# Mutating a minibinder against a bacterial DUF86 domain-containing protein

Target: MPLEARDPAFLFDMVQVGEKIIGYIKDENFASFIDNDLLKDAVERNLAILGETARKLSKAFKQEHPEIPWRQIIALRNVLIHEYEIINEEEICEIITRQLPELLPLLEQFMPPIPSDIDV

Starting binder: QSLLRRVREARKVFDAHSKNHESARRDPGSSRQDVTTAFWNTILAQSALLKLERKARGGDDDDDADDLLAAAAELLDQ

This is the structural model for those sequences.
């Protein structure tokens, strides 16, 4: 139960990180992205955070929503964190330009409305 | 040895998913969802391969590499 109580916070974090990445690249194309090492590092780090946050979501929630490729998203962290492999820049571009914009609306529909604050 | 056999299997699974993704990208009959699924399955297979290769080089051991390989291999049966 405590892990399910934390799911909304993890979903919020995933959306925030995803929107941050989209903001970073909104005026970029493939050529400008691959020539910008600082931007690539920022995107890769935030993608790794996305995967780690998805790992923290409860198994029950992920099993209820198989339309989202949870295992694959979690596995992205393993690809990005291991510096011994040169990540394919085309793979990153596919994620940030196509896959991530499609993922965020799905996650947003599971976020509860902001509850009213109650001073008690 | 068993580990090298598993690395070879993981590479074959990754190559198969990569080919499926490339085929889906080139086929005008493929839906956007088909291409998306093939892409993410390739990422899963790549993760399994990288973990097993690190293990073969004497690197740190994560317990989930075989689970990732099994999951990626199962997805080829679709």

Every structure and every change in binding described here is a computed prediction, not a measurement.

## Arginine 26 to lysine, threonine 36 to asparagine

Do these binder mutations help, hurt or leave predicted binding unchanged?

Result: They help greatly, and this mutant becomes the baseline. On helix 2, Asn36 keeps threonine's hydrogen bond to target Gln99 and adds one to Glu102, perhaps because its amide reaches farther. Binder Gln46 also gains a hydrogen bond to target Glu91. Position 26, on helix 1, makes no lasting contact either way, though the two effects cannot be separated.

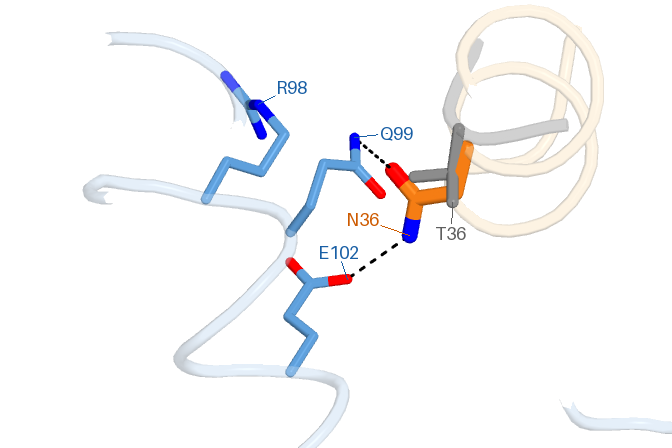
Threonine 36 to asparagine, with the old side chain gray, the new one orange, and target Arg98, Gln99 and Glu102 blue. Here and below, any dashes link polar atoms that lie close in one sampled model; a bond that most other predictions lack is treated as absent in the text.

## Histidine 21 to phenylalanine, tryptophan 40 to glutamine

Is this mutant predicted to bind less effectively than the baseline?

Result: Yes, much less, and it is dropped. The baseline's Trp40, on helix 2, lies against target Pro69, Gln72, Ile73 and Leu76 and hydrogen-bonds to Gln99, while His21, on helix 1, has no stable contact. Losing the large ring may matter in this setting, but the mutant has no reliable docked structure to check.

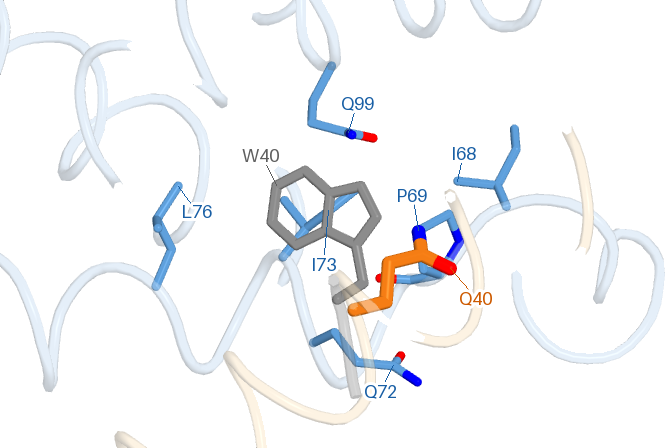
Tryptophan 40 to glutamine, overlaid on the baseline pose near target Pro69, Gln72, Ile73, Leu76 and Gln99.

## Arginine 32 to tyrosine, aspartate 67 to tyrosine

Does this pair bring a gain in predicted affinity?

Result: No, a large loss, so the baseline stays. On helix 2, neutral Tyr32 still touches target Arg98 but gives up arginine's salt bridge to Glu102. On helix 3, Tyr67 hydrogen-bonds to target Arg71, which aspartate only grazes. That gain seemingly cannot offset the lost salt bridge and the lost bond from binder Gln46 to target Glu91.

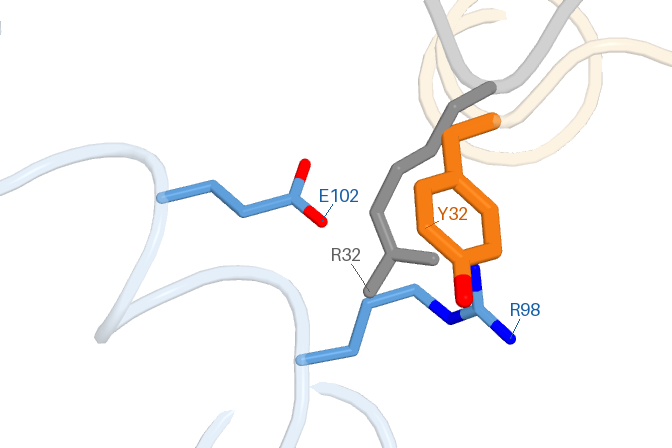
Arginine 32 to tyrosine, beside target Arg98 and Glu102.

## Leucine 4 to glutamate, histidine 21 to phenylalanine, serine 47 to aspartate

What would you expect if this mutant were tested against the target?

Result: Expect stronger binding, probably; it becomes the baseline. On helix 2, Asp47 retains serine's hydrogen bond to target Asn78 and adds contact with Ala75. Phe21 now rests against target Glu94, and binder Arg54 reaches target His82. Position 4, on helix 1, stays out of the interface. The broader contact may explain the gain, which belongs to the three mutations together.

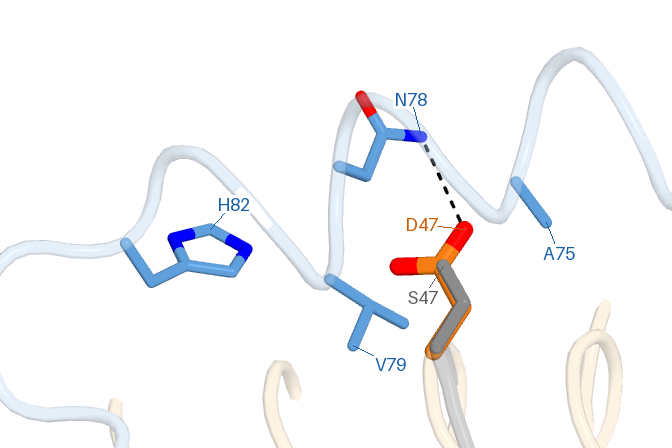
Serine 47 to aspartate, among target Ala75, Asn78, Val79 and His82.

## Arginine 32 to tyrosine, leucine 44 to glutamine

Is this mutant a weaker or stronger predicted partner?

Result: Far weaker, it appears, and it is discarded. No dependable binding arrangement emerges. The mutations remove Arg32's salt bridge to target Glu102 and put a polar group where Leu44, on helix 2, meets target Arg71 and Gln72. Either could be responsible.

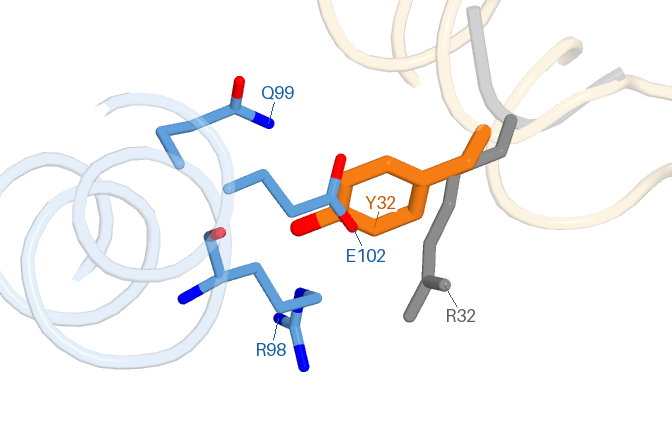
Arginine 32 to tyrosine, overlaid on the baseline pose near target Arg98, Gln99 and Glu102.

## Phenylalanine 14 to tyrosine, threonine 42 to asparagine, aspartate 47 to tyrosine

What do these mutations do to the modelled interaction?

Result: They loosen it greatly and are not kept. Tyr47 spreads across target Ala75, Leu76, Val79 and Ile87 but loses the hydrogen bond to Asn78, suggesting that extra nonpolar contact is a poor substitute here. Binder positions 14 (helix 1) and 42 (helix 2) lose their faint contact with target Glu91, and Phe21 leaves target Glu94.

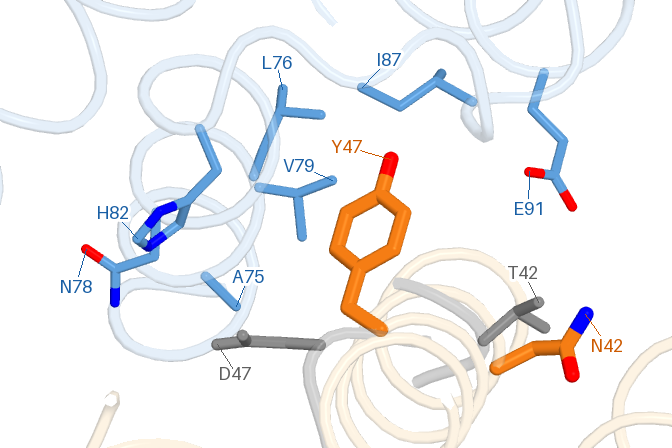
Aspartate 47 to tyrosine and threonine 42 to asparagine, with target Ala75, Leu76, Asn78, Val79, Ile87 and Glu91.

## Leucine 44 to proline, leucine 50 to isoleucine

Rate this pair's predicted effect: helpful, harmful or neutral?

Result: Very harmful; the baseline stands. In it, Leu44 contacts target Arg71 and Gln72, and Leu50 contacts target Val79 and Glu85. Proline lacks a backbone amide hydrogen and could disrupt helix 2, which carries both positions, although the mutant's placement is too uncertain to tell.

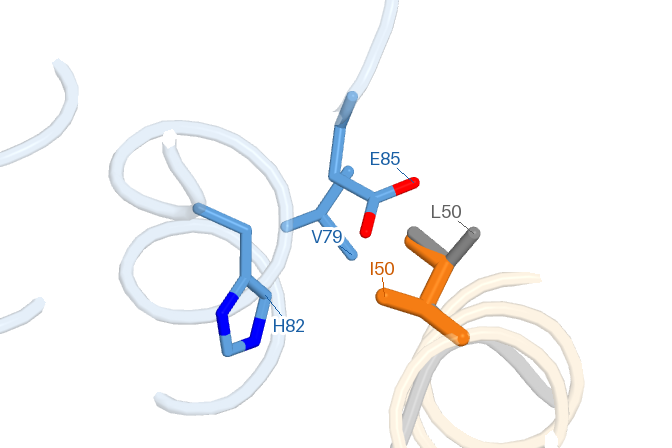
Leucine 50 to isoleucine, overlaid on the baseline pose near target Val79, His82 and Glu85.

## Phenylalanine 14 to asparagine, phenylalanine 39 to histidine

Do these mutations make the binder less effective in the prediction?

Result: Yes, less effective, so they are left behind. On helix 2, Phe39 covers target Glu91, Glu94, Ile95 and Gln99. His39 hydrogen-bonds to Gln99 but loses Glu91, and its smaller, polar ring may suit the greasy Ile95 less well. Asn14 has no lasting contact, and binder Phe21 slips off target Glu94.

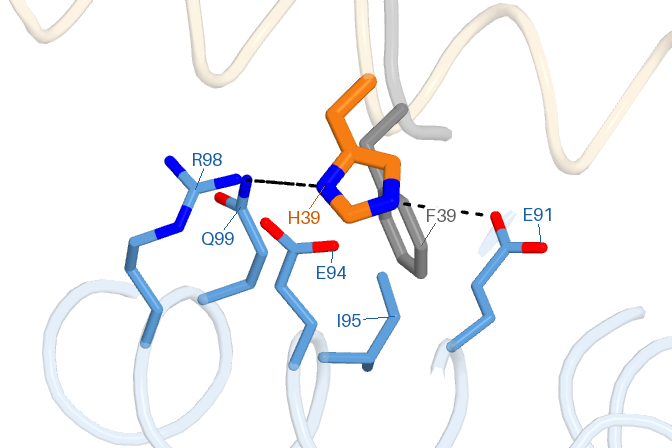
Phenylalanine 39 to histidine, beside target Glu91, Glu94, Ile95 and Gln99.

## Tryptophan 40 to glutamine, glutamine 46 to lysine

Is this a gain-of-affinity mutant?

Result: Yes, predicted affinity improves, and it becomes the baseline. The binder shifts on the target. On helix 2, Lys46 trades glutamine's hydrogen bond to target Glu91 for a salt bridge to Glu83, while lying along Val79 and Ile86. Gln40 gives up tryptophan's broad patch but touches target Ile95 and still hydrogen-bonds to Gln99.

Binder Phe14 now meets target Ile86, Phe21 moves to target Asn88 and Glu91, and Arg32 exchanges target Glu102 for Glu91. Gln40 also appears in an earlier, much weaker mutant, so its value seems to depend on the accompanying mutations and pose.

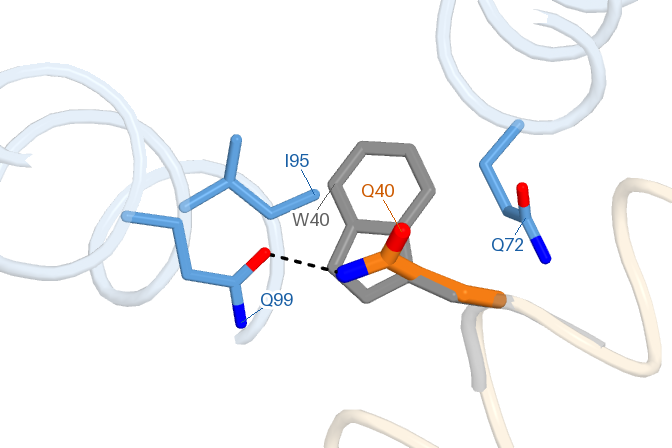
Tryptophan 40 to glutamine, with the old binder overlaid on the new pose near target Gln72, Ile95 and Gln99.

## Aspartate 47 to isoleucine, leucine 50 to isoleucine

How would you expect this mutant to bind?

Result: Expect much weaker binding, likely; it is set aside. It cannot be placed on the target with confidence. Isoleucine's side chain cannot reproduce Asp47's hydrogen bond to target Asn78, a plausible cause. The baseline's Leu50 only brushes the target, but its replacement may also contribute.

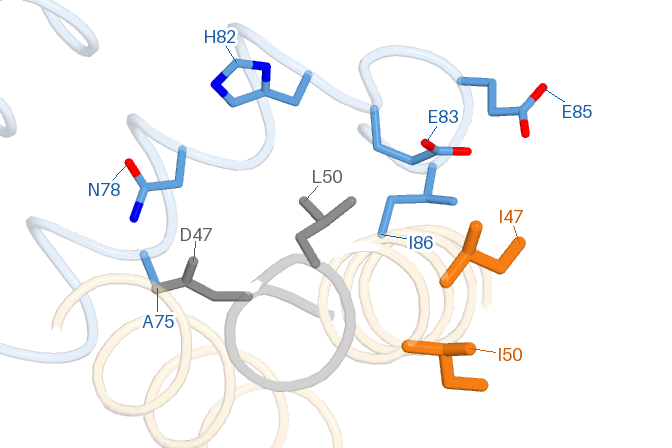
Aspartate 47 to isoleucine and leucine 50 to isoleucine, overlaid on the baseline pose near target Ala75, Asn78, His82 and Glu83.

## Glutamine 40 to glutamate, isoleucine 43 to valine

Do these mutations make a weaker or stronger predicted partner?

Result: Much weaker, apparently, with no trustworthy pose, and neither is retained. On helix 2, Ile43 sits against target Ala75, Leu76, Val79 and Ile86, a hydrophobic patch that the shorter valine may underfill. Glu40 also brings a charge to where glutamine meets target Ile95 and Gln99.

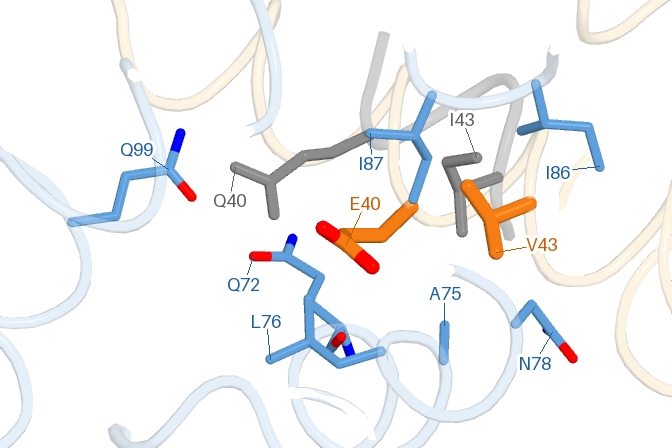
Isoleucine 43 to valine and glutamine 40 to glutamate, with target Ala75, Leu76, Ile86 and Gln99.

## Aspartate 47 to histidine, lysine 51 to serine, leucine 68 to aspartate

What happens to the modelled interaction in this mutant?

Result: Nothing notable; it holds, and the baseline is unchanged. His47 preserves contact with target Ala75 and the hydrogen bond to Asn78, suggesting that a negative charge is not required. Position 51, on helix 2, skims target Asn78 either way. On helix 3, Asp68 replaces leucine's packing against target Arg71 with a salt bridge, and binder Asp64 pairs with target Lys59, without net benefit.

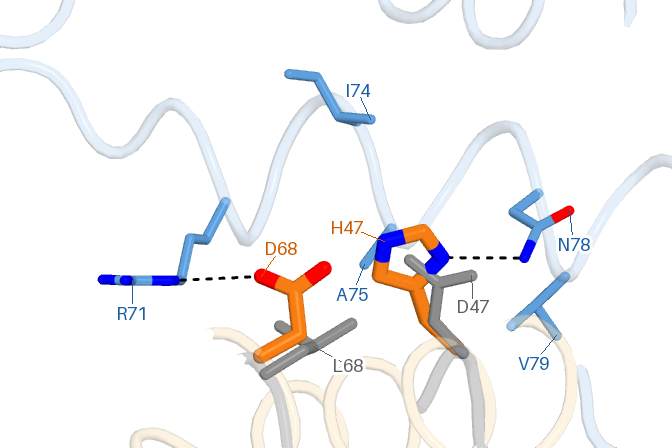
Aspartate 47 to histidine and leucine 68 to aspartate, near target Arg71, Ala75 and Asn78.

## Phenylalanine 39 to leucine, aspartate 67 to lysine

Does this pair help, hurt or make no difference to predicted binding?

Result: It hurts badly and is dropped. No convincing complex is modelled. Leucine may not fill the space Phe39 occupies against target Ile87, Asn88, Glu91 and Ile95. Lys67 could also repel target Arg71, which aspartate lightly touches.

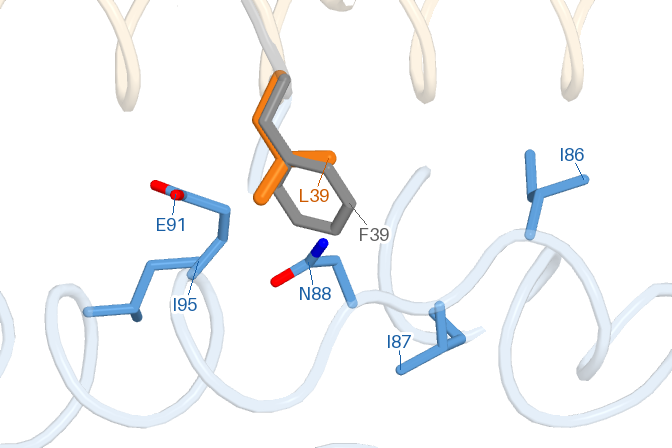
Phenylalanine 39 to leucine, overlaid on the baseline pose near target Ile87, Asn88, Glu91 and Ile95.

## Phenylalanine 21 to glutamine, asparagine 36 to methionine

Is the binder expected to become less effective?

Result: Yes, far less, so the baseline remains. Met36 touches target Glu91 and Glu94 but cannot replace asparagine's hydrogen bonds to Gln99 and to Glu91's side chain and backbone. Binder Arg32 also loses its salt bridge to target Glu91. Gln21 trades ring packing for hydrogen bonds to target Glu91 and the Ile86 backbone, as does binder Arg25 in bonding to those residues, but these new links seem not to compensate.

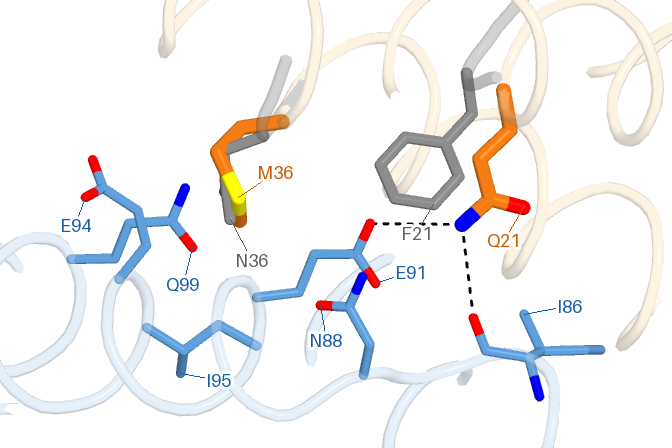
Asparagine 36 to methionine and phenylalanine 21 to glutamine, with target Ile86, Asn88, Glu91, Glu94 and Gln99.

## Isoleucine 43 to serine, leucine 50 to methionine

Does this mutant gain predicted affinity?

Result: No, affinity falls sharply, and it is discarded. Its pose is unresolved, but small, polar Ser43 would probably leave the target patch around Leu76, Val79 and Ile86 poorly covered. Met50 replaces a leucine at the interface's fringe, and its share is unknown.

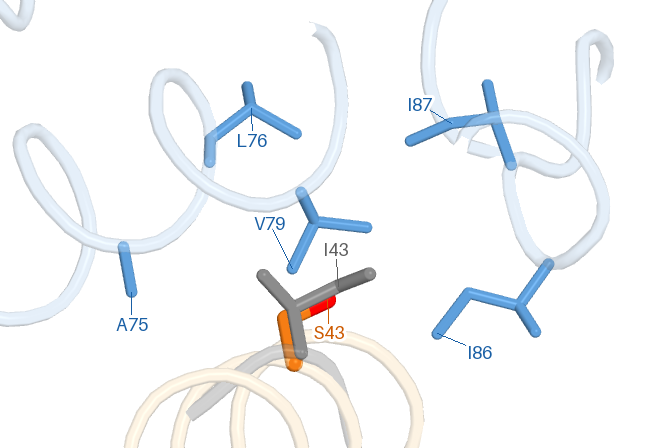
Isoleucine 43 to serine, overlaid on the baseline pose near target Ala75, Leu76, Val79 and Ile86.

## Phenylalanine 21 to lysine, arginine 25 to lysine

What would you expect from these two helix 1 mutations?

Result: Expect weaker binding, probably; neither carries forward. Lys21 replaces packing on target Asn88 and Glu91 with a salt bridge to Glu91, while Lys25 remains peripheral. Binder Arg32 and Asn36 lose their bonds to that glutamate, and Arg32 ends up near the like-charged target Arg98. The new bridge may simply displace better partners.

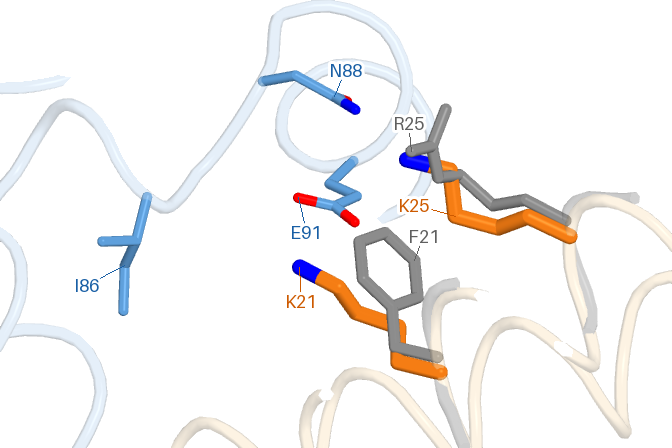
Phenylalanine 21 to lysine and arginine 25 to lysine, beside target Ile86, Asn88 and Glu91.

## Phenylalanine 14 to isoleucine, phenylalanine 21 to leucine, isoleucine 43 to threonine

Is this mutant modelled as a weaker or stronger partner?

Result: Far weaker, it appears, and the baseline holds. The binder shifts, and Thr43 retains only Ala75 of isoleucine's target patch. Ile14 loses target Ile86, and Leu21 loses target Asn88 and Glu91. Shrinking all three side chains seems to remove too much packing, and binder Arg32's salt bridge to target Glu91 goes too.

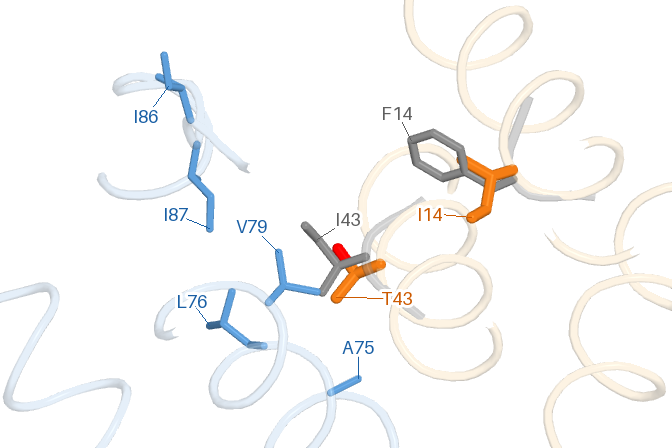
Isoleucine 43 to threonine and phenylalanine 14 to isoleucine, near target Ala75, Leu76, Val79 and Ile86.

## Arginine 32 to glutamate, phenylalanine 39 to alanine, lysine 46 to arginine

What do these mutations do to the predicted interaction?

Result: They loosen it severely and are not adopted. The binder docks differently, with Glu32 on target Ile74, Ala39 on target Asn78 and Arg46 on target Tyr84. The salt bridges from these positions to target Glu91 and Glu83 are gone. Reversing one charge and removing the aromatic ring plausibly undo the baseline pose, so arginine at 46 cannot be judged alone.

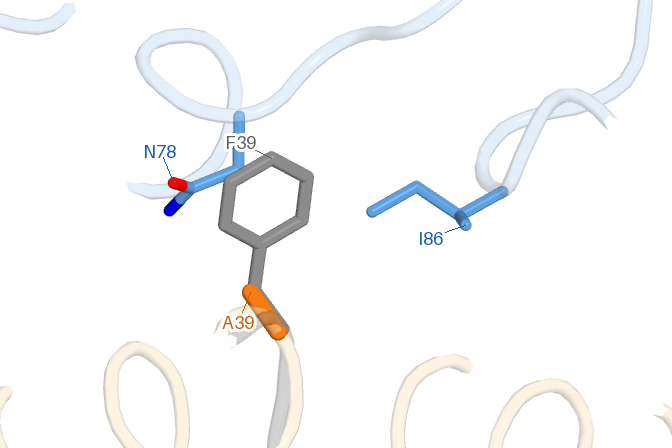
Phenylalanine 39 to alanine, with the old binder overlaid on the new pose near target Asn78 and Ile86.

## The best design and what the target wants

The best design carries Glu4, Phe21, Lys26, Asn36, Gln40, Lys46 and Asp47. It has a confidently modelled interface and is predicted to bind far better than the starting binder.

Final binder: QSLERRVREARKVFDAHSKNFESARKDPGSSRQDVNTAFQNTILAKDALLKLERKARGGDDDDDADDLLAAAAELLDQ

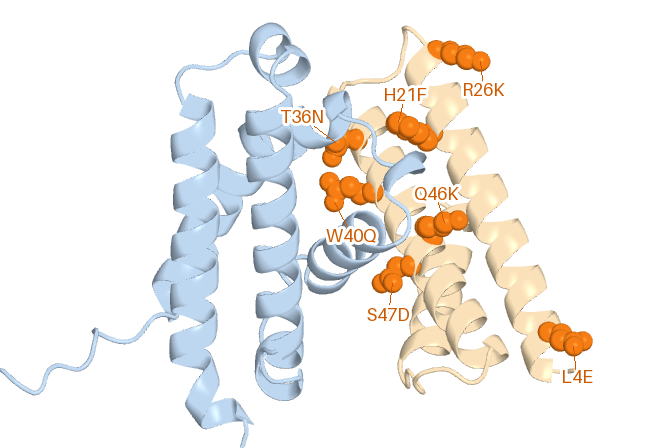
The final complex, with the target pale blue, the binder pale orange and side chains that differ from the start as orange spheres.

Because mutations come in groups, each positional preference is an inference. The predictions favor a hydrophobic center on binder helix 2, with Ile43 against target Ala75, Leu76, Val79 and Ile86, and Phe39 against target Ile87 and Ile95. Binder Phe14 and Phe21 extend this packing to target Ile86, Asn88 and Glu91, while Leu44 rests on target Arg71.

Around that center, they favor positive charges at binder positions 32 and 46, facing target Glu91 and Glu83, and amides at 36 and 40 that hydrogen-bond to target Gln99. Position 47 suits a side chain that hydrogen-bonds to target Asn78, such as aspartate or histidine.

They disfavor smaller or more polar residues at binder positions 39 and 43, loss of the positive charge at 32, proline within helix 2, and new contacts that come at the expense of the network around target Glu91.